Tuning a nanobody against a Shewanella DUF3081 protein

The target is a DUF3081 family protein from Shewanella, or possibly one domain of it: MNHAINMTQALRVYALVIDKGTKAQDSQQANTQQLNTESDDNSYCYEEMLAWSDYDGYTAYLKYNQVTLTLLFHGKYLLDYPSDAKLAAFIQKLNKLANEVK

The starting binder is a nanobody of 124 residues: QVQLQESGGGLVQAGGSLRLSCATSTHNLSRYNMAWFRQAPGKEREFVAVLDGSDGRTDYANSVKNRFTISRDNAKNTVYLQMNSLKPEDTAVYYCAAVSADYPIGFEELYSNWGQGTQVTVSS

Co-folded model of the target and the binder:
Amino acid sequence: MNHAINMTQALRVYALVIDKGTKAQDSQQANTQQLNTESDDNSYCYEEMLAWSDYDGYTAYLKYNQVTLTLLFHGKYLLDYPSDAKLAAFIQKLNKLANEVK
Amino acid sequence: QVQLQESGGGLVQAGGSLRLSCATSTHNLSRYNMAWFRQAPGKEREFVAVLDGSDGRTDYANSVKNRFTISRDNAKNTVYLQMNSLKPEDTAVYYCAAVSADYPIGFEELYSNWGQGTQVTVSS
């Protein structure tokens, strides 16, 4: 499986989500069973794309429909996806959003 | 949006010190993560130091830790890079850069505002 992620485009989409998105609602309750892996207090959402970063500022995340793209230091990245079909949809969504950035 | 102007570069002997300044057009430095980058001839631009605008946290490239200090003067809307124990390897054009404090500090591609650069030359 070819992983054809352009880091510059991914970061532009990250910026788009932060700039045009809304902060994800924090629905945490003290005794809820929901894990915090899918809703971060500092996450933003735009066109169903979620974006957030680690506290230290060296790791950034984009998530869409069960696919997580982790953007790392020195231009590296990781992909976590449940199927090739979901990955293809993620890449298509990423490219669509990248076309909104001039 | 924010305009940046570096100053303080020059020629210095190895072991010496320089202080770079980055004058900013903002009235509120806390809205920005401020960083210094440098580019030596024939090399990719590299991260040097960053100051998180919201909480004042700083971080440094390993090659400059304990020799360089980033700081700011909020009253003067100016960011500084104090460079001590300079080495010939520190020779580069140094750039001040800014990005909204809402962005992660560690991605050069997100920095949207850059100064013109100031030359630092360290002779052996």
């Amino acid at each position: 499986m070819n992983h054809a992620i352009n880091m510059t485009q991914a970061l532009r989409v990250y910026a788009l989500v932060i700039d045009k998105g809304t902060k994800a609602q924090d629905s945490q309750q003290a005794n809820t069973q929901q894990l915090n892996t899918e809703s971060d207090d500092n996450s933003y959402c735009y066109e169903e794309m979620l974006a957030w970063s680690d506290y230290d500022g060296y790791t950034a995340y984009l998530k869409y429909n069960q696919v997580t793209l982790t953007l790392l230091f020195h231009g590296k990245y990781l992909l976590d996806y449940p199927s090739d079909a979901k990955l293809a949809a993620f890449i298509q969504k990423l490219n669509k959003l990248a076309n909104e950035v001039k | 949006q924010v305009q940046l102007q570096e100053s303080g570069g020059g020629l210095v002997q190895a072991g010496g010190s320089l202080r770079l300044s980055c004058a900013t057009s903002t009235h509120n430095l806390s809205r920005y993560n401020m960083a210094w980058f440098r580019q030596a001839p024939g090399k990719e631009r590299e991260f040097v130091a960053v100051l998180d605008g919201s909480d004042g946290r700083t971080d440094y490239a390993n090659s400059v830790k304990n020799r360089f200090t980033i700081s700011r003067d909020n009253a003067k809307n100016t960011v500084y890079l104090q460079m001590n124990s300079l080495k010939p390897e520190d020779t580069a054009v140094y750039y001040c850069a800014a990005v909204s404090a809402d962005y992660p500090i560690g991605f050069e591609e997100l920095y949207s505002n850059w100064g013109q650069g100031t030359q630092v030359t360290v002779s052996s």

The site combines a helical stretch of the target bearing Leu11, Tyr14, Ala15, Ile18 and Asp19, a loop from Tyr55 to Tyr58, and neighbouring strands. The nanobody's third binding loop, CDR3, touches all of these, while its CDR2 meets the target loop. Numbering is sequential along each chain. From here on, residues belong to the binder unless marked as the target's.

Each mutant is made from the running best, initially the starting design, and compared with it. All structures and shifts in binding described here are computed predictions, not laboratory observations.

Q: What do Arg57Tyr, Tyr103Asn and Gly106Thr do together?

A: Predicted binding is far weaker. Originally, Arg57 hydrogen-bonds to the backbone of target Tyr55 and Asp56, Tyr103 lies against the target helix, and Gly106 forms a backbone hydrogen bond with target Gly57. The mutant has no reliable modelled pose, so which disturbance matters most is unclear.

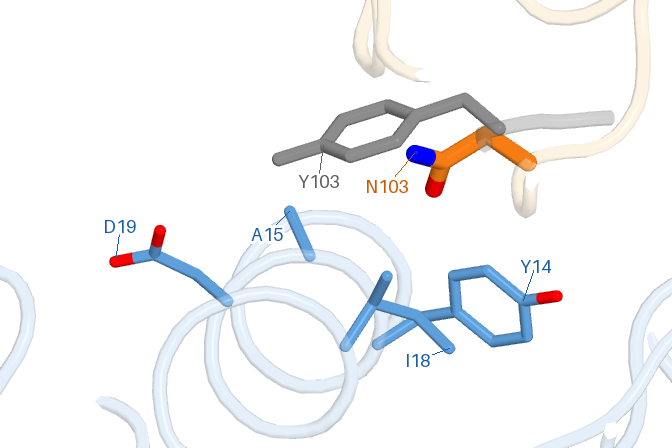
Tyr103Asn, with the old side chain in gray, the new one in orange, and target Tyr14, Ala15, Ile18 and Asp19 in blue. Dashes in these pictures mark polar contacts in a single prediction; the text counts only contacts that most of the models share.

Q: How does the pair Asp59Ile and Tyr103Gln fare?

A: It comes out far behind in the prediction, with its placement uncertain. Isoleucine cannot reproduce the hydrogen bond from Asp59 in CDR2 to target Tyr58. Glutamine could in principle bond to target Asp19 as Tyr103 does, but probably covers the nonpolar target Ala15 and Ile18 less well.

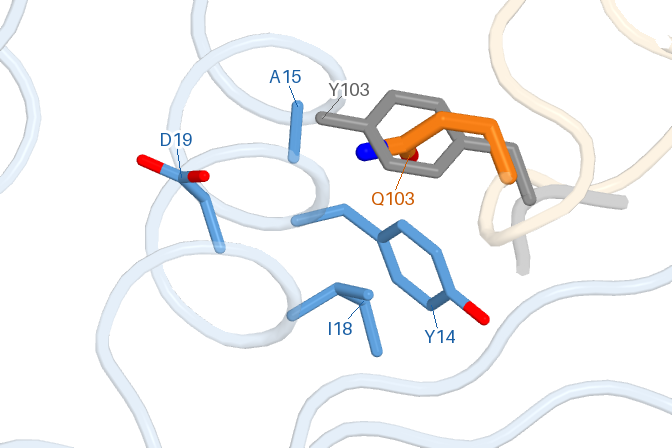
Tyr103Gln beside target Tyr14, Ala15, Ile18 and Asp19.

Q: What about Arg31Asp, Asp52Ser and Ile105Pro?

A: This mutant underperforms in silico. Arg31 in CDR1 and Asp52 in CDR2 have no consistent contact with the target, whereas Ile105 rests on target Asp56, Gly57 and Tyr58. No dependable pose emerges, but a second proline directly after Pro104 may restrict the shape of CDR3.

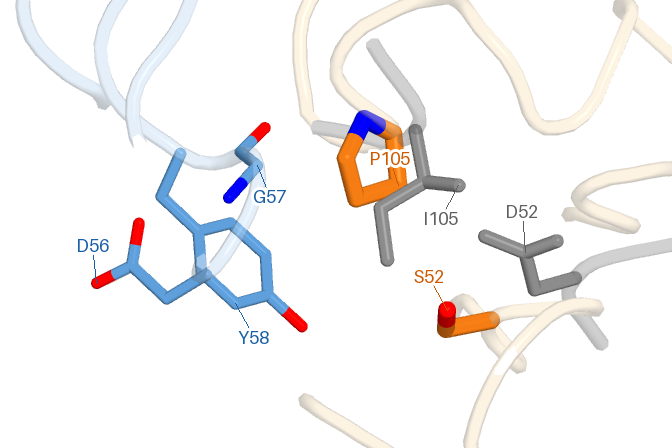
Ile105Pro and Asp52Ser with target Asp56, Gly57 and Tyr58.

Q: What follows from Asp59Tyr, Glu109Val and Leu110Ile?

A: The combination is expected to hurt greatly. In the running best, Asp59 bonds to target Tyr58, while Glu109 and Leu110 in CDR3 both lean on target Leu11. The mutant cannot be placed with confidence. A bulky ring may fit poorly where the short aspartate sits, or the two side chains that branch close to the backbone may reshape CDR3.

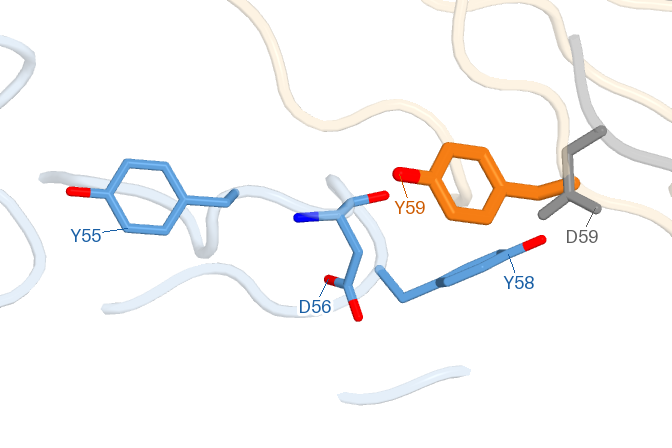
Asp59Tyr near target Tyr55, Asp56 and Tyr58.

Q: And Ile105Pro paired with Asn28Ser?

A: Predicted binding is weaker, and the pose is uncertain. Asn28 in CDR1 has no stable target contact to lose, while Ile105 covers the target loop. Suspicion falls on the proline, shared with the third mutant, although neither mutant tests it alone.

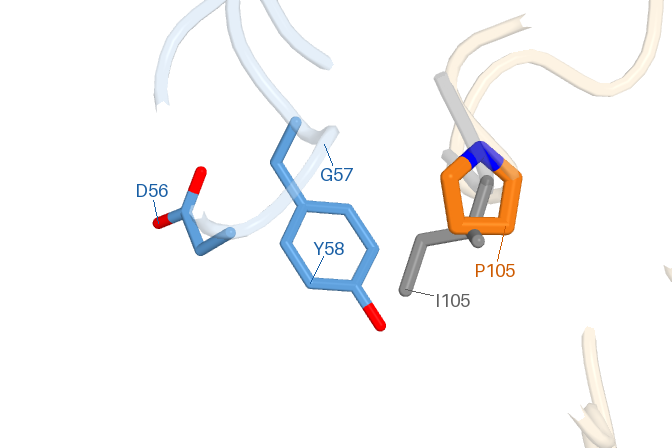
Ile105Pro against target Asp56, Gly57 and Tyr58.

Q: What happens with Ser100Arg, Tyr103Phe and Ile105His?

A: Predicted binding is stronger, and all three CDR3 changes enter the running best. Ser100 has no regular partner on the target, but the longer, positively charged Arg100 forms a salt bridge with target Asp19. Phe103 gives up the tyrosine's hydrogen bond to that aspartate and lies on target Tyr14, Ala15 and Ile18.

His105 still rests on target Gly57 and Tyr58, and adds a backbone hydrogen bond with that glycine. One plausible reading is a better division of labour along the helix, with arginine meeting the charge and phenylalanine covering the nonpolar surface. The three arrive together, however, so none can take the credit alone.

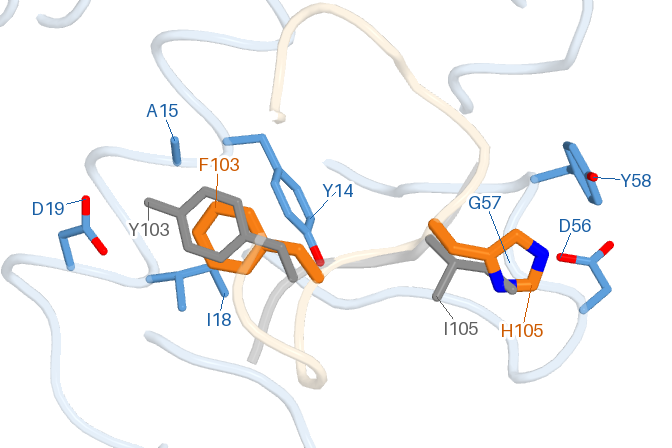
Tyr103Phe and Ile105His with target Tyr14, Ala15, Ile18, Asp19, Asp56, Gly57 and Tyr58.

Q: Where do Arg57His and Leu110Met leave the design?

A: It lands far behind in the prediction. Arg57 bonds to the backbone of target Tyr55, whereas the shorter His57 makes no lasting target contact. Met110 touches target Leu11 and Tyr14 just as the leucine does. The lost reach of arginine is the more visible explanation, though a cost from the flexible methionine cannot be excluded.

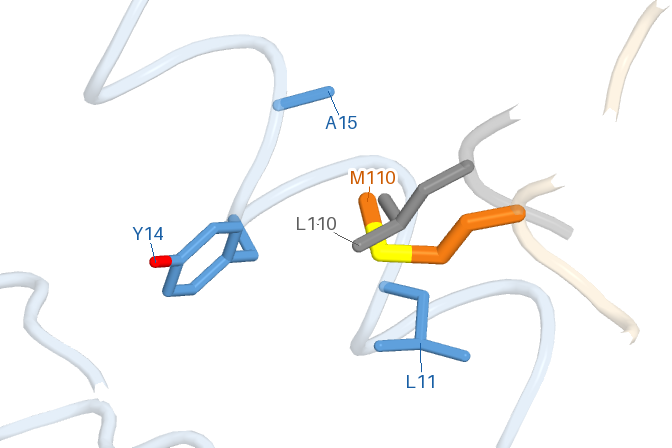
Leu110Met beside target Leu11, Tyr14 and Ala15.

Q: What is the effect of Asp59Phe, Arg100Ser and Gly106Tyr?

A: The mutant underperforms heavily in silico. It removes the side chains that hydrogen-bond to target Tyr58 and pair with target Asp19. It also puts a large ring where Gly106 meets target Gly57 backbone to backbone. Crowding there is plausible, but there is no trustworthy structure to confirm it.

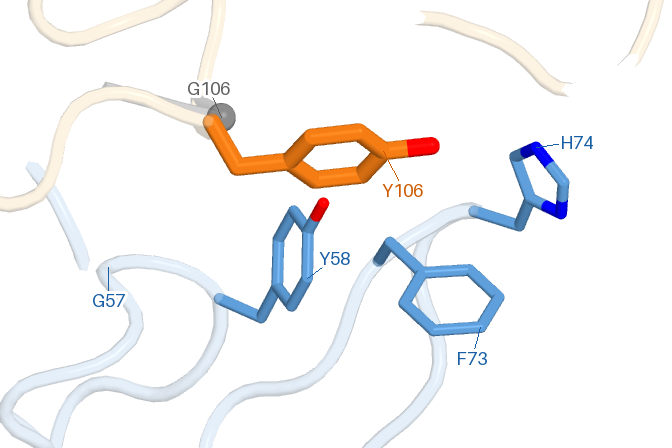
Gly106Tyr with target Gly57, Tyr58, Phe73 and His74.

Q: How do Arg31Asp and Asp102Asn play out?

A: They come out ahead in the prediction, and both are carried forward. Position 31 has no consistent target contact before or after. In CDR3, Asp102 only grazes target Tyr14, Ile18, Tyr44 and Ser53, and Asn102 just brushes target Ile18. These contacts do not explain the gain, although a neutral amide may be easier than a charge to accommodate beside a nonpolar patch.

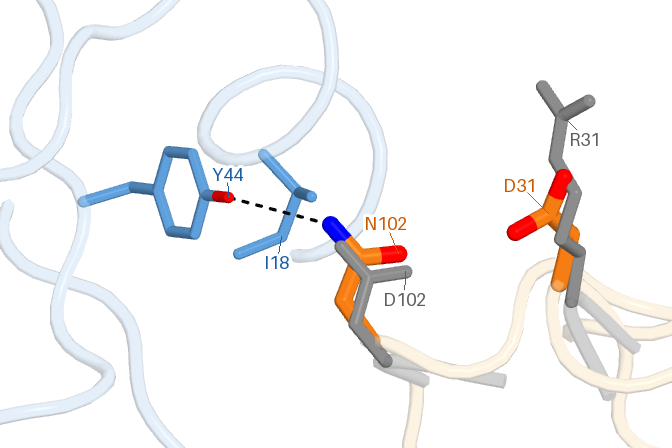
Asp102Asn and Arg31Asp with target Ile18 and Tyr44.

Q: What comes of Asn102Tyr, Phe107Val and Leu110Phe?

A: Predicted binding is much weaker, with no settled pose. Phe107 in CDR3 spans target Leu11, Tyr58, Thr59, Ala60, Leu71 and Leu72, linking helix, loop and strands. Valine is probably too small to fill that space. The new rings at 102, near target Ile18, and at 110, near target Leu11 and Tyr14, could also crowd the interface.

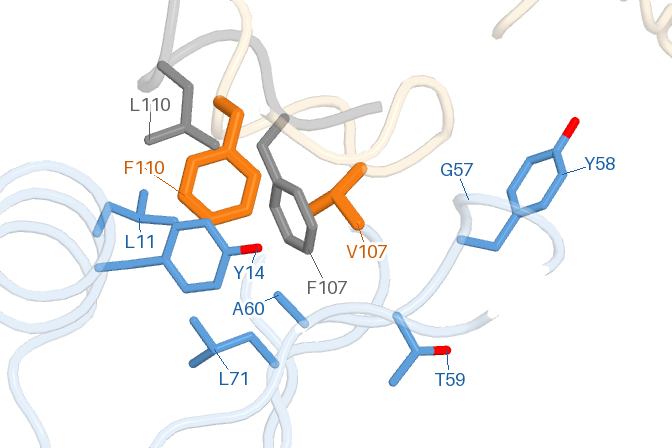
Phe107Val and Leu110Phe among target Leu11, Tyr14, Gly57, Tyr58, Thr59, Ala60 and Leu71.

Q: How about Asn102Asp, Phe107Thr and Glu109Pro?

A: This set is expected to hurt severely. The charge returns beside target Ile18, a small polar threonine replaces the broadly engaged Phe107 ring, and proline constrains the backbone where Glu109 touches target Leu11. The new contacts cannot be read reliably, but loss of the ring is a likely contributor, as in the previous mutant.

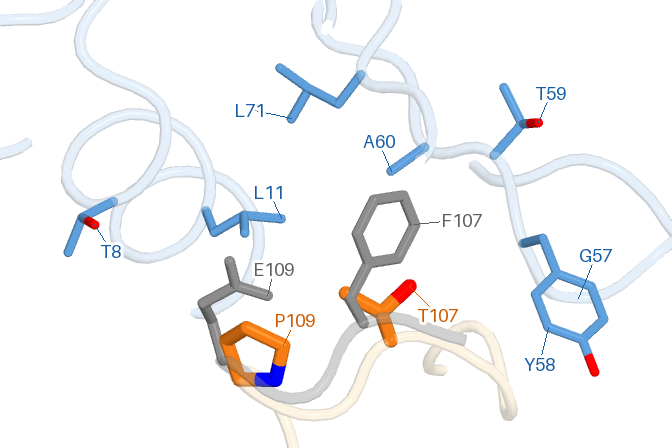
Phe107Thr and Glu109Pro with target Thr8, Leu11, Gly57, Tyr58, Thr59, Ala60 and Leu71.

Q: What do Gly106Ile and Leu110Asn bring?

A: They bring far weaker predicted binding and an uncertain placement. Having no side chain presumably lets Gly106 approach target Gly57 closely enough for their backbones to bond, and isoleucine could obstruct that. Asparagine is also a polar substitute for a leucine that covers target Leu11 and Tyr14.

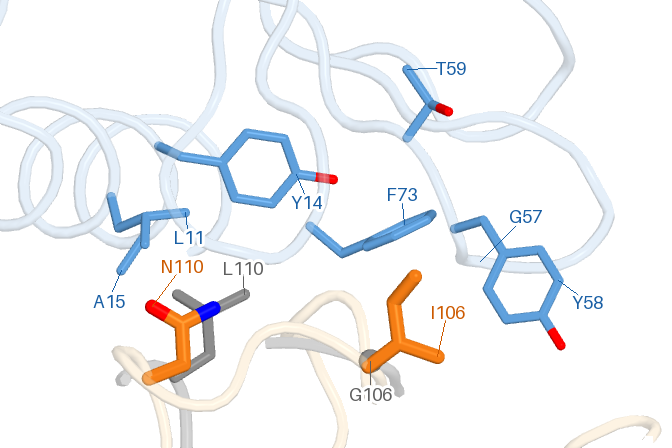
Gly106Ile and Leu110Asn near target Leu11, Tyr14, Ala15, Gly57, Tyr58, Thr59 and Phe73.

Q: How does the design respond to Pro104Thr, Gly106Val and Glu109Leu?

A: It falls far behind in the prediction. Before the changes, Pro104 nestles against target Tyr14, Ser53 and Gly57, Gly106 bonds to that same glycine, and Glu109 touches target Leu11. Losing the rigid proline while adding bulk at 106 may distort CDR3, though without a dependable pose the three effects cannot be separated.

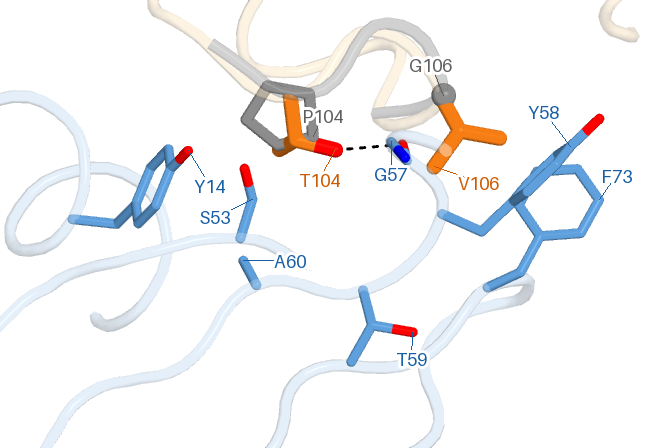
Pro104Thr and Gly106Val with target Tyr14, Ser53, Gly57, Tyr58, Thr59, Ala60 and Phe73.

Q: What results from Gly106Thr, Phe107Tyr and Leu110Ala?

A: The mutant underperforms by a wide margin in silico, and its pose is doubtful. Tyrosine keeps the ring at 107 but adds a hydroxyl in largely nonpolar surroundings, and alanine offers less surface to target Leu11 and Tyr14. Because Gly106 is replaced too, this does not show whether tyrosine alone would be tolerated.

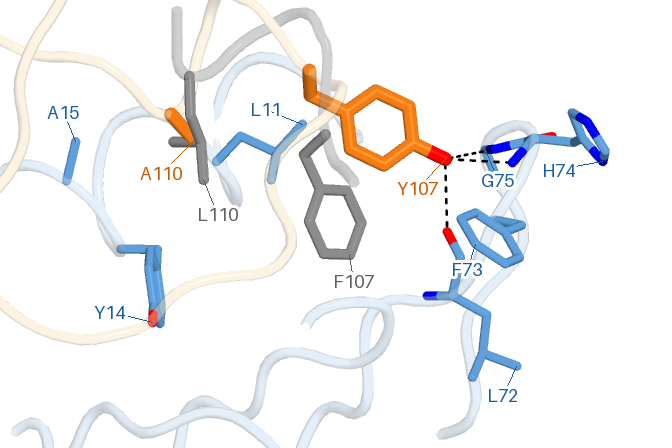
Phe107Tyr and Leu110Ala with target Leu11, Tyr14, Ala15, Leu72, Phe73, His74 and Gly75.

Q: What about Arg100Asp, His105Pro and Glu109Pro?

A: Predicted binding is far weaker. Arg100 has no persistent contact in the model of this running best, but an aspartate there might be repelled by target Asp19. Prolines replace both His105, with its backbone bond to target Gly57, and Glu109 on target Leu11. Proline limits backbone shape and lacks an amide hydrogen, so it may disrupt CDR3, though the mutant's structure is too uncertain to tell.

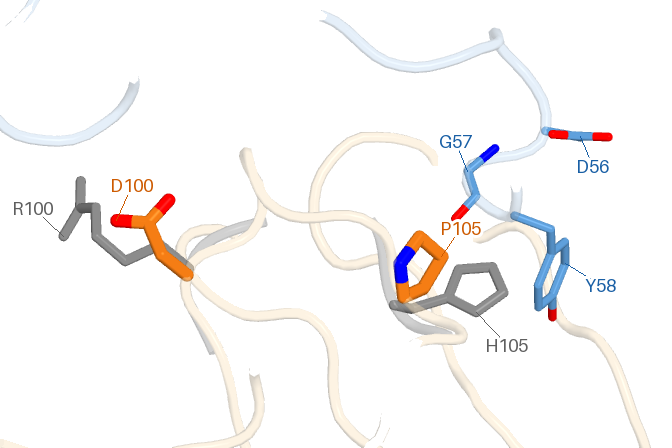
His105Pro and Arg100Asp with target Asp56, Gly57 and Tyr58.

Q: How do Asn33His, Phe103Leu and Glu109Leu fare together?

A: This mutant outperforms the running best in silico and takes its place. Leu103 touches target Tyr14 as well as the Ala15 and Ile18 that Phe103 covers in the preceding design. Leu109 keeps the contact with target Leu11 and extends to target Met7. Position 33 in CDR1 has no regular target contact with either side chain.

Elsewhere, Asn102 settles onto target Ile18, while His105 loses its backbone bond with target Gly57 and Leu110 parts from target Tyr14. Better nonpolar coverage of the helix may explain the net gain, but no change is isolated. Glu109Leu also appears in an earlier mutant that falls far behind, which suggests its companions there are the problem.

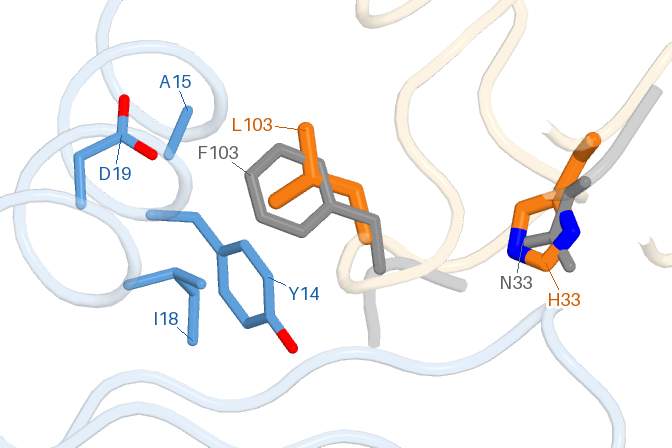
Phe103Leu and Asn33His with target Tyr14, Ala15, Ile18 and Asp19.

Q: What happens with Ser30Gly, Asp31Arg and Leu109Glu?

A: The trio is expected to hurt. Neither CDR1 position holds a steady contact with the target, before or after. Glu109 touches target Thr8 and Leu11, where leucine touches target Met7 and Leu11. This fits a preference for a nonpolar side chain at 109, although indirect effects from CDR1 remain possible.

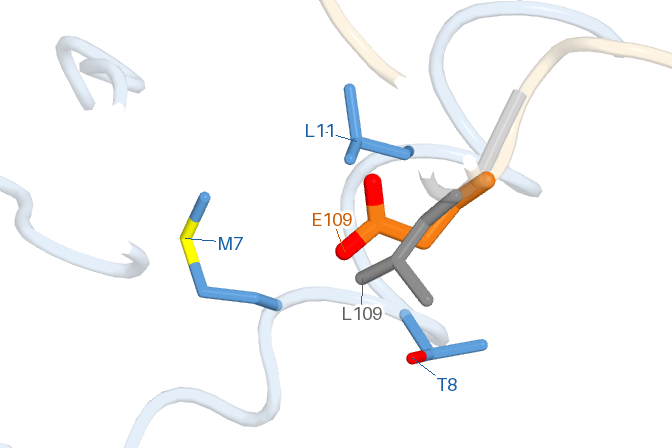
Leu109Glu beside target Met7, Thr8 and Leu11.

Q: And Arg100Gly, His105Ile and Leu109Glu?

A: The mutant comes out behind in the prediction. Gly100 loses the salt bridge that Arg100 makes with target Asp19 in this running best. Ile105 still covers target Gly57 and Tyr58 but lacks the histidine's hydrogen bond to the backbone of target Asp56, and Glu109 gives up target Met7. Arg57 shifts its packing from target Tyr55 to target Asp56 and gains a hydrogen bond there, apparently too little to compensate.

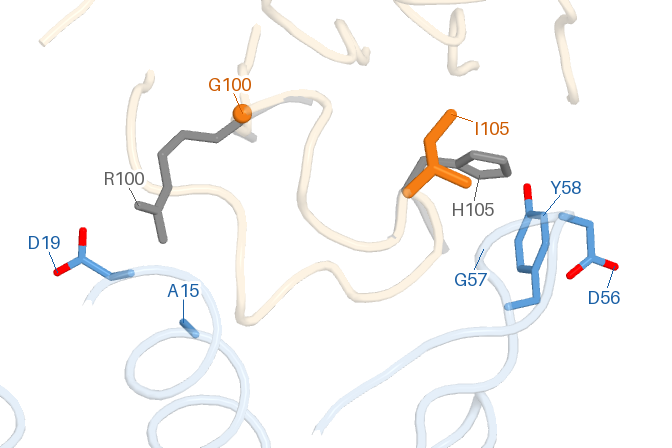
His105Ile and Arg100Gly with target Ala15, Asp19, Asp56, Gly57 and Tyr58.

Q: What is the effect of Asp55Leu, Gly106Phe and Leu110Val?

A: Predicted binding is much weaker, and no credible pose emerges. Leucine cannot keep the hydrogen bond from Asp55 in CDR2 to target Tyr55, and valine has less reach toward target Leu11. A ring at 106 probably obstructs the backbone pairing with target Gly57, in keeping with the other replacements of that glycine.

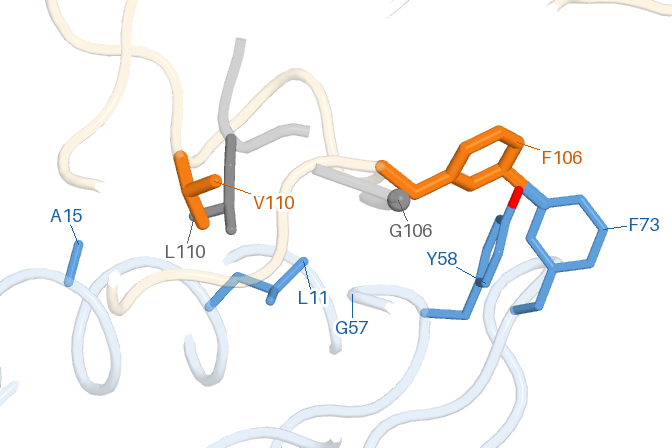
Gly106Phe and Leu110Val near target Leu11, Ala15, Gly57, Tyr58 and Phe73.

The overall best is the mutant that introduces Asn33His, Phe103Leu and Glu109Leu. Relative to the start, it carries Arg31Asp, Asn33His, Ser100Arg, Asp102Asn, Tyr103Leu, Ile105His and Glu109Leu. Its predicted binding is far stronger than the starting design's, and its interface is modelled with confidence.

Its sequence is: QVQLQESGGGLVQAGGSLRLSCATSTHNLSDYHMAWFRQAPGKEREFVAVLDGSDGRTDYANSVKNRFTISRDNAKNTVYLQMNSLKPEDTAVYYCAAVRANLPHGFELLYSNWGQGTQVTVSS

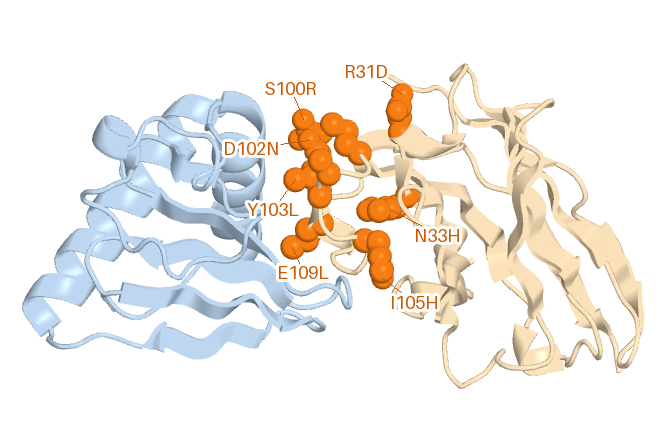
The whole final complex, with the target in pale blue, the binder in pale orange, and side chains that differ from the start as orange spheres.

For this target, the predictions favor an interface carried by CDR3 and built around Pro104, Gly106 and Phe107. Proline sits against target Tyr14 and Ser53, glycine pairs with the backbone of target Gly57, and the phenylalanine ring spans the space between helix and strands. Among them, histidine at 105 offers both packing and a hydrogen bond to the target loop.

Along the target helix, they favor nonpolar side chains, with leucines at 103, 109 and 110, plus a neutral asparagine at 102 and an arginine at 100 that can reach target Asp19. In CDR2, they favor keeping the polar Asp55, Arg57 and Asp59 as hydrogen-bond partners for target Tyr55 and Tyr58. Asp31 and His33 are retained without any clear role at the interface.

The changes to avoid are a side chain at 106, a small residue at 107, proline at 105 or 109, and removal of the CDR2 hydrogen bonds. Every mutant with one of these comes out behind in the prediction. Since each combines several changes, the patterns that recur, above all keeping Gly106, deserve the most weight.